# Mutations of a nanobody against L-2-amino-thiazoline-4-carboxylic acid hydrolase

The target is L-2-amino-thiazoline-4-carboxylic acid hydrolase from the TACK group.

Target sequence: MGGKRIEVEEIPVEKKWRRLLNVCMDYYHTWREVVKEEFGYEKANELEIKWGKKLGEKTAEIYRKVGWIKPDDLSSLAKALVISMRILNEDCEALEEDKNKIRIVHYHCPEYDEYEKRGVPGGCMNKCFAWYVATIQGINPQIKVEFSKTFPKDGVCEITMHMKR

Starting nanobody, numbered sequentially rather than by an antibody scheme: QVKLQESGGGLVQPGGSLRLSCASSVPYFSNYAMGWYRQAPGKQRELVAGITSSGSTKYADSVKGRFTISRDDAKNTVFLQMNSLTTEDTAVYYCNAAPIIGAPPFGYWGQGTQVTVSS

Predicted complex (target, then binder):
Amino acid sequence: MGGKRIEVEEIPVEKKWRRLLNVCMDYYHTWREVVKEEFGYEKANELEIKWGKKLGEKTAEIYRKVGWIKPDDLSSLAKALVISMRILNEDCEALEEDKNKIRIVHYHCPEYDEYEKRGVPGGCMNKCFAWYVATIQGINPQIKVEFSKTFPKDGVCEITMHMKR
Amino acid sequence: QVKLQESGGGLVQPGGSLRLSCASSVPYFSNYAMGWYRQAPGKQRELVAGITSSGSTKYADSVKGRFTISRDDAKNTVFLQMNSLTTEDTAVYYCNAAPIIGAPPFGYWGQGTQVTVSS
């Protein structure tokens, strides 16, 4: 007689994905909050940059392993980046100026909203930039990465990838 | 441990010159925007000069034409040449590496170097 099974309705994949994004956000920010409480704001920011760098190095390794990225083809890298960001529900696109220069523009970013809610608008830039640079440099160190616009100032975030030839 | 280390500060007479240097162990240094900020007693820290990874520069109006920022990516170093100094330039000068110019408190900061302009 073990007990009556409680029926639990299966939920749609899209709802699972949105819930998982919130769980991931909570995991990161709860951990960051513990670091801040224990060691202070400066240490939390320092470790956040290290976290972004480590994650970007891992992303670059994954990109190399799957083999879709051609190191001297910015367009192939930009596509991989946009796909990765859209999985995290970031509203973004890549805009090619020429084969040596591509801008990635974020019109909405859940990470920015979360940092703003926590009273640190734009604080996500520390880890976001570290991630971008480590990912892109891990594919091709000849590509320079630059933030050109930010949500607090410009209403969008804009990253420029520029290949020197 | 990532460090930014300023040097070249000191005491100088009005009209004199100083050159500040900031040695860096910031990973991927050539991708960071670099900046010099200053803070005088009782005042807020302010951007003095910034230089992007592509070499574009920005200056506070009060230093335009007198100060020059430059970077040497091969040596992971940023410089501030300060000419025609006045007593109003007296402050602690801080080096910063950040994703974008003028976005404190983001990025990495040095400990600061004192510049004193006095007769």

All structures and binding effects described here are computational predictions, not measurements.

## 1. Phe106 to Gly

Mutating Phe106 to Gly in the nanobody's CDR3 is predicted to boost binding. The phenyl ring lies against target Gly122, Gly123, Met125 and Asn126, whereas glycine only grazes target Asn45 and Asn126. Binder Pro99 gains contact with target Asn126, which loses its hydrogen bond to the backbone of binder Gly107.

Since the design improves while giving up contacts, the loop may settle better without a side chain here. Gly106 is carried forward.

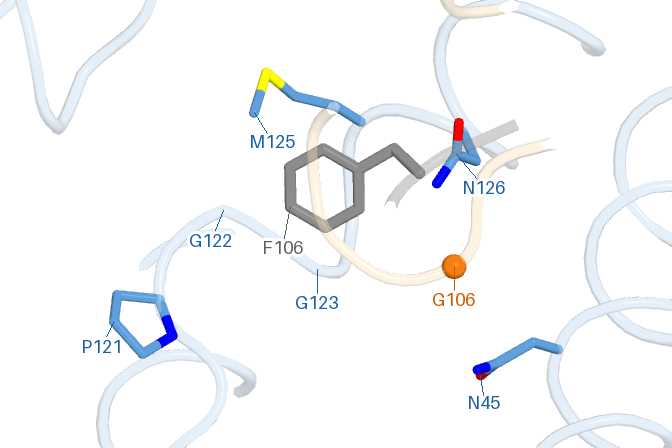
Phe106 to Gly, with the old side chain in gray, the new residue in orange and target residues, including Gly122, Met125 and Asn126, in blue. Each close-up shows one of several predicted models, with close polar atoms joined by dashes; a bond that most other predictions lack is treated as absent in the text.

## 2. Pro99 to Asp and Gly106 to Pro

With Pro99 to Asp and Gly106 to Pro in CDR3, the design greatly underperforms the best design so far in silico. Binder Pro99 had rested on target Met125, Asn126, Phe129 and Phe147, and the variant has no reliably predicted binding mode. A carboxylate may suit that largely nonpolar patch poorly, and proline may restrict the loop at 106, but the two effects cannot be separated. Neither mutation is kept.

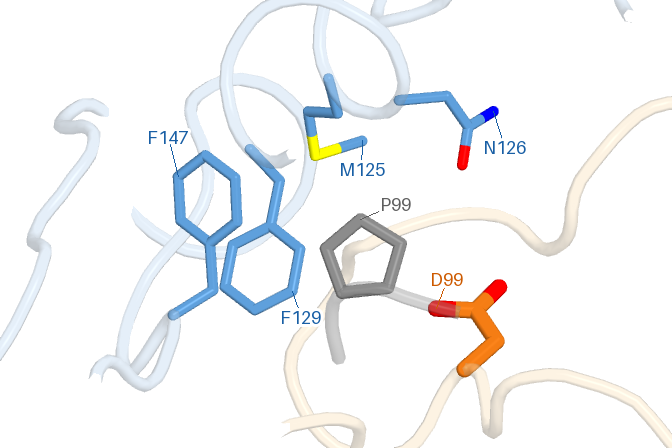
Pro99 to Asp, superposed on the earlier design's pose, beside target Met125, Asn126, Phe129 and Phe147.

## 3. Asn31 to Ala

Asn31 to Ala, in CDR1, is predicted to diminish binding. Alanine preserves the contact with target Val133 but loses the hydrogen bond to the backbone of target Val145, which lies in a strand. A new backbone hydrogen bond between binder Ser54 and target Glu146 does not make up the difference. The amide probably helps anchor CDR1 to the strand, and Asn31 stays.

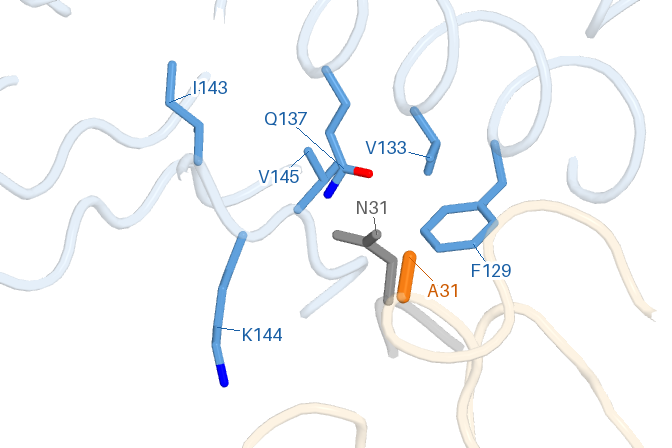
Asn31 to Ala, with target Val133, Lys144 and Val145.

## 4. Pro99 to Ile and Gly106 to Asn

Combining Pro99 to Ile with Gly106 to Asn is predicted to diminish binding sharply. Before the change, binder Pro99 sits against target Met125, Asn126, Phe129 and Phe147, while binder Gly106 hardly meets the target. Afterwards, the nanobody cannot be placed with confidence. This design alone does not show which mutation is responsible, and both are dropped.

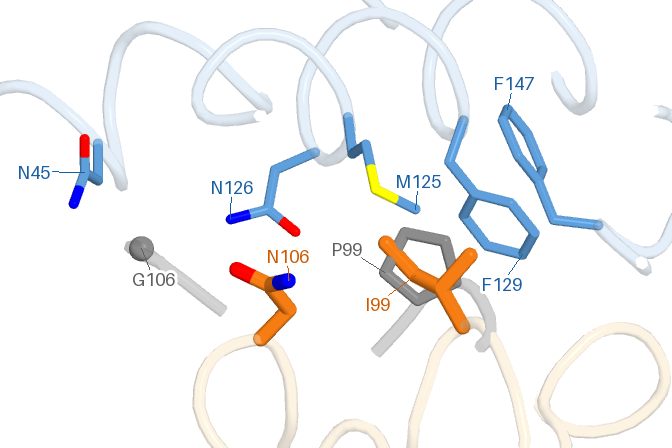
Pro99 to Ile and Gly106 to Asn, among target Asn45, Met125, Asn126, Phe129 and Phe147.

## 5. Pro99 to Phe

The Pro99 to Phe design underperforms by a wide margin in silico. An aromatic ring might seem a good partner for target Phe129 and Phe147, which the proline touches, yet no dependable complex emerges. Hydrophobicity alone appears insufficient, and proline's compact shape or its constraint on the CDR3 backbone may be what matters. Pro99 is retained.

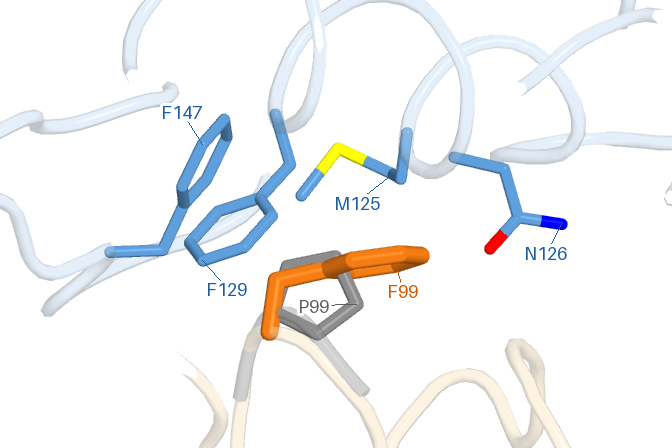
Pro99 to Phe, next to target Met125, Asn126, Phe129 and Phe147.

## 6. Ser30 to Trp and Asn31 to Tyr

Together, Ser30 to Trp and Asn31 to Tyr in CDR1 are predicted to diminish binding greatly. Binder Ser30 had only brushed target Lys144, while binder Asn31 had engaged target Val133 and the Val145 backbone. The variant's placement is too uncertain to assign contacts. Crowding by two large rings and loss of the amide's hydrogen bond are both plausible causes, and the pair is discarded.

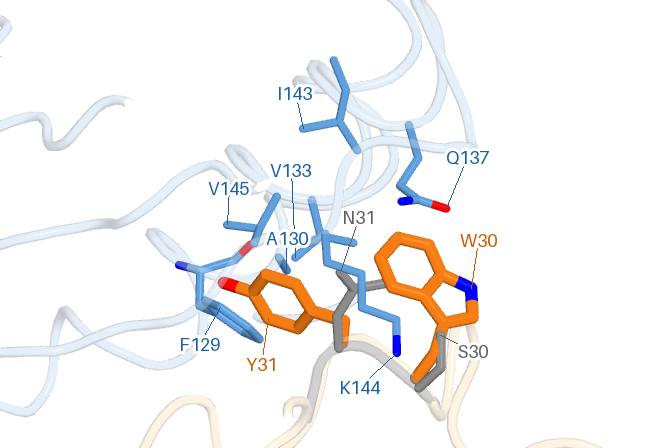
Ser30 to Trp and Asn31 to Tyr, overlaid on the earlier design's pose, with target Val133, Lys144 and Val145.

## 7. Gly106 to Arg

Changing Gly106 to Arg gives a design that strongly underperforms in silico. Despite its length, arginine makes only glancing contact with target Tyr41, Asn45 and Asn126. Binder Asp73, in the framework, gains a salt bridge to target Lys144, so the contacts do not explain the decline. One possibility is the cost of bringing a bulky charged group to the interface without a partner. Gly106 remains.

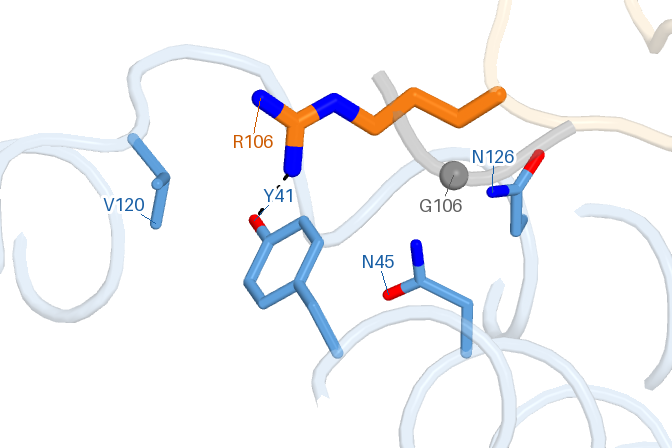
Gly106 to Arg, near target Tyr41, Asn45, Val120 and Asn126.

## 8. Gly107 to Asn

At the next CDR3 position, Gly107 to Asn is predicted to diminish binding. Glycine has only marginal contact with target Asn126, whereas asparagine settles against target Asn45 on a helix. The added packing does not account for the result, which may instead reflect a backbone conformation that glycine adopts more easily. The mutation is not kept.

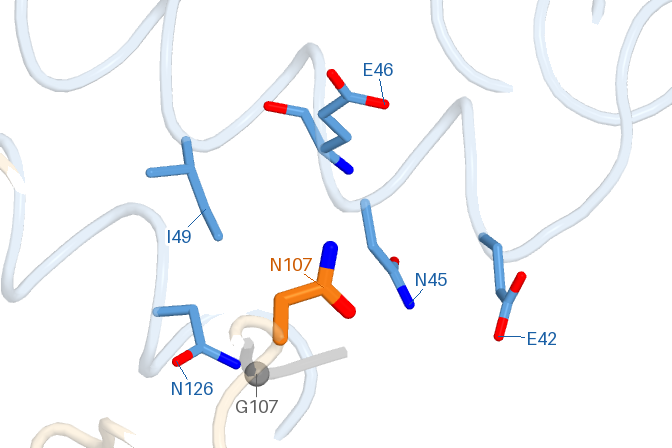
Gly107 to Asn, with target Asn45, Glu46, Ile49 and Asn126.

## 9. Tyr28 to Ile and Tyr32 to Val

A design carrying Tyr28 to Ile and Tyr32 to Val in CDR1 underperforms severely in silico. Binder Tyr28 had spanned target Lys53, Val133, Ala134 and Gln137, and binder Tyr32 had leaned on target Phe129. The variant yields no trustworthy pose. Shorter, branched side chains probably cannot cover this helical surface as the rings do, though the share of each mutation is unknown. Both tyrosines stay.

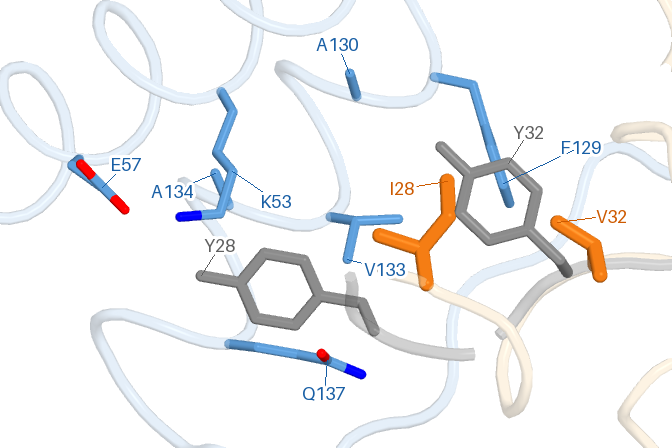
Tyr28 to Ile and Tyr32 to Val, with target Lys53, Phe129, Val133 and Gln137.

## 10. Pro99 to Ile

On its own, Pro99 to Ile is predicted to diminish binding sharply. Proline's fit against target Met125, Asn126, Phe129 and Phe147 again gives way to an uncertain complex, so this mutation suffices for a loss like that in design 4. With both an aliphatic and an aromatic replacement faring badly, the site seems to depend on proline's geometry. Isoleucine is rejected.

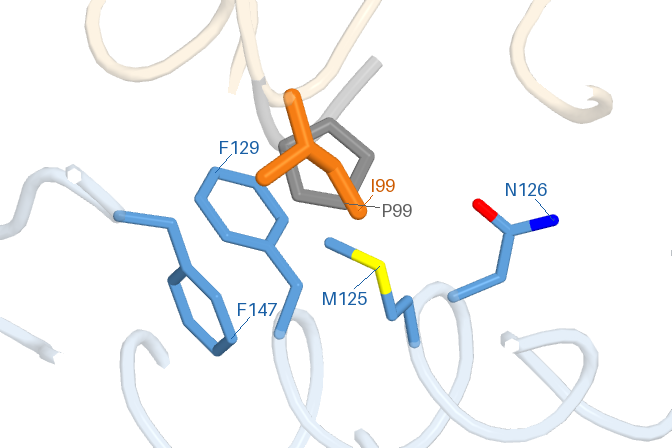
Pro99 to Ile, beside target Met125, Asn126, Phe129 and Phe147.

## 11. Gly106 to Glu

In silico, Gly106 to Glu greatly underperforms the best design so far. Glycine had skimmed target Asn45 and Asn126, and with glutamate no convincing binding mode is found. Taken with the arginine result, this suggests that a long charged side chain of either sign is unwelcome here. The binder keeps Gly106.

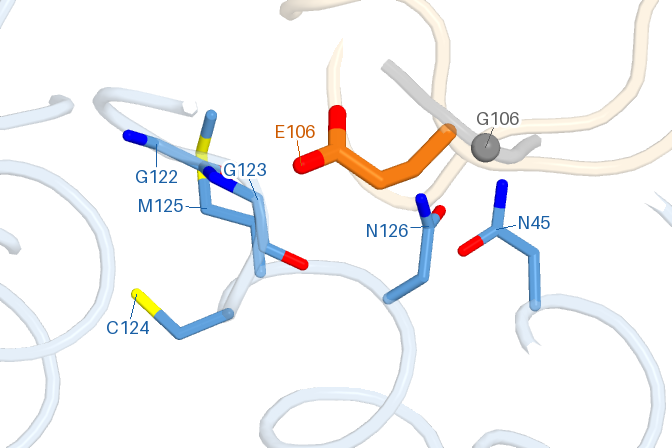
Gly106 to Glu, placed on the earlier design's pose, with target Asn45, Gly123, Met125 and Asn126.

## 12. Tyr28 to Lys

Tyr28 to Lys is predicted to diminish binding greatly. Lysine still touches target Val133 and forms a hydrogen bond to target Gln137, but the ring's packing against target Lys53 and Ala134 disappears. Binder Pro27 also loses contact with target Lys53.

New contacts do not compensate: binder Asn31 reaches target Phe129 and hydrogen-bonds to target Gln137, and binder Ile100 meets target Lys149. The broad ring probably matters, and a positive charge near target Lys53 may add repulsion. Tyr28 is retained.

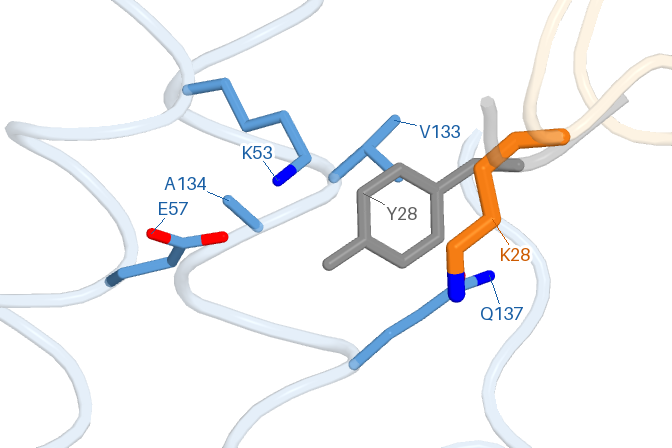
Tyr28 to Lys, among target Lys53, Glu57, Val133, Ala134 and Gln137.

## 13. Asn31 to Ser and Tyr32 to Phe

Pairing Asn31 to Ser with Tyr32 to Phe produces a design that underperforms heavily in silico. The original residues contact target Val133, Val145 and Phe129, but the variant cannot be positioned reliably. Serine may be too short to reach the target Val145 backbone, in line with design 3, although loss of the tyrosine hydroxyl could also contribute. Neither mutation is carried forward.

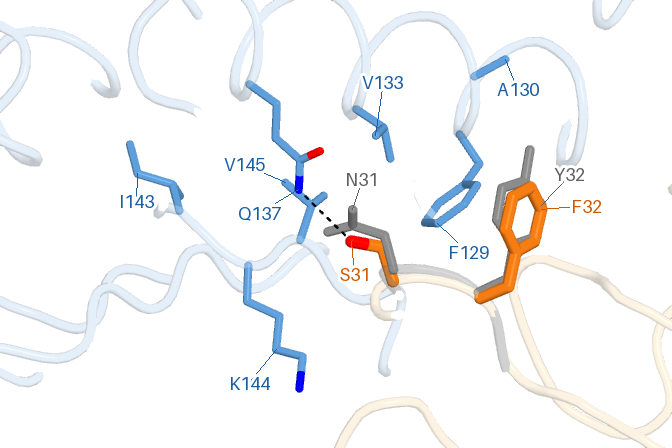
Asn31 to Ser and Tyr32 to Phe, with target Phe129, Val133 and Val145.

## 14. Gly106 to Asn

Gly106 to Asn alone is predicted to diminish binding, though less than arginine or glutamate at this position. The new amide lies against target Asn126 and hydrogen-bonds to it, and binder Asp73 gains a salt bridge to target Lys144. However, binder Pro99 loses the contact with target Asn126 that it acquired in design 1. A side chain at 106 may therefore interfere with the seating of CDR3 even when it makes a bond of its own. Glycine stays.

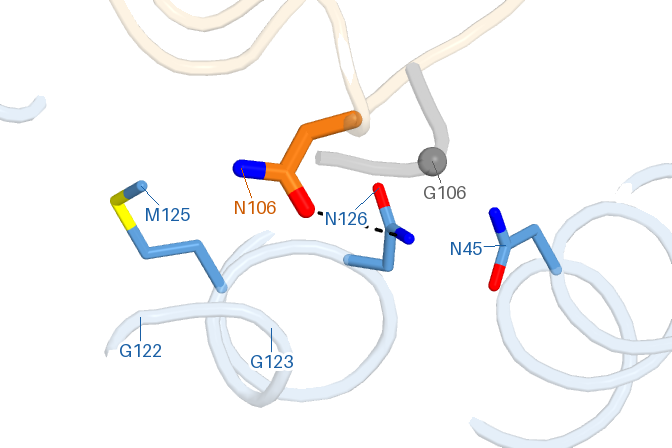
Gly106 to Asn, near target Asn45, Gly123, Met125 and Asn126.

## 15. Pro27 to Trp and Ile100 to Phe

With Pro27 to Trp in CDR1 and Ile100 to Phe in CDR3, the design greatly outperforms the best design so far in silico. Proline had touched only target Lys53, while tryptophan lies against both Lys50 and Lys53 of that helix. Phenylalanine keeps isoleucine's contacts with target Phe147 and Thr150 and trades target Ser148 for Met125. Binder Pro105 also comes to rest on target Val120, Gly122 and Gly123.

An indole can pair well with the aliphatic stems and positive charges of lysines, and a phenyl ring suits methionine and aromatic neighbors. Either or both could underlie the gain, since neither is tested alone. Both mutations are carried forward.

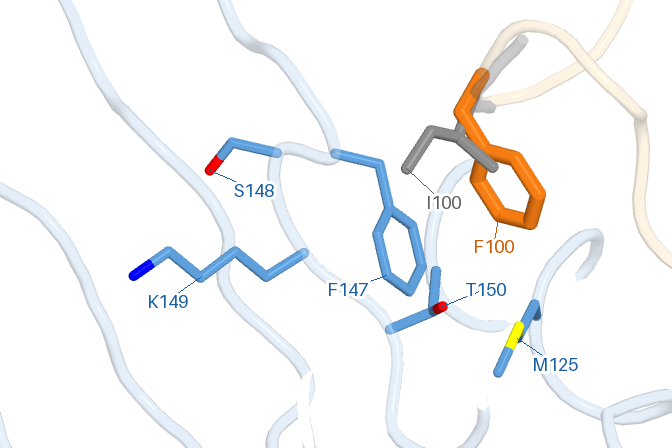
Ile100 to Phe, with target Met125, Phe147, Ser148 and Thr150.

## 16. Asn31 to Tyr

Added to the design bearing Trp27, Phe100 and Gly106, Asn31 to Tyr is predicted to diminish binding sharply. Asparagine had touched target Val133 and bonded to the target Val145 backbone, and tyrosine leaves the arrangement of the complex uncertain. The loss exceeds that seen earlier with alanine, suggesting that the ring both removes the hydrogen bond and crowds the site. Asn31 is kept.

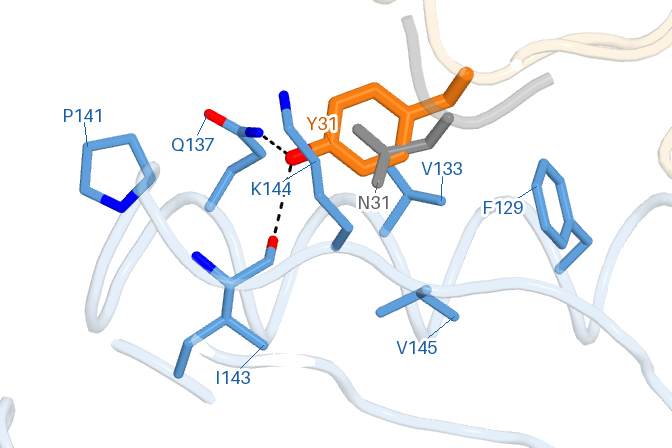
Asn31 to Tyr, beside target Val133, Gln137, Ile143 and Val145.

## The final design and what the target favors

The best design overall carries Pro27 to Trp, Ile100 to Phe and Phe106 to Gly. It greatly outperforms the starting nanobody in silico, and its interface is predicted with confidence.

Final sequence: QVKLQESGGGLVQPGGSLRLSCASSVWYFSNYAMGWYRQAPGKQRELVAGITSSGSTKYADSVKGRFTISRDDAKNTVFLQMNSLTTEDTAVYYCNAAPFIGAPPGGYWGQGTQVTVSS

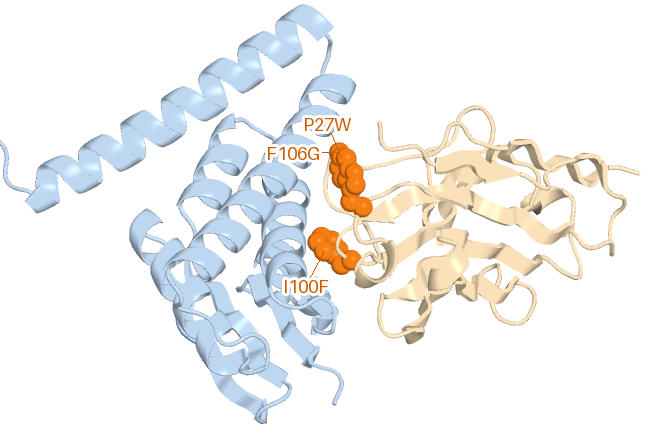
The final complex, with the target in pale blue, the nanobody in pale orange and the side chains that differ from the start as orange spheres.

In the binder's CDR1, the predictions favor aromatic rings against the target's helices and a small amide beside its strand. Tyr28 covers target Lys53, Val133, Ala134 and Gln137, and in the final complex it also hydrogen-bonds to target Glu57. Asn31 bonds to the target Val145 backbone. Trp27 lies on target Lys50 and Lys53, and binder Tyr32 on target Phe129, although the evidence for these two comes only from paired mutations.

In the binder's CDR3, they favor proline at 99 and, introduced together with Trp27, phenylalanine at 100, over the nonpolar patch of target Met125, Phe129 and Phe147. Glycine is preferred at binder positions 106 and 107. Binder Ser53 in CDR2 and Pro104, Pro105 and Tyr108 in CDR3 complete the interface, but their alternatives are untested.

The predictions argue against replacing binder Pro99, putting lysine at 28, shrinking or enlarging Asn31, and adding side chains at 106 or 107, especially a charged one at 106. An extra hydrogen bond or salt bridge does not rescue any design that makes one of these changes.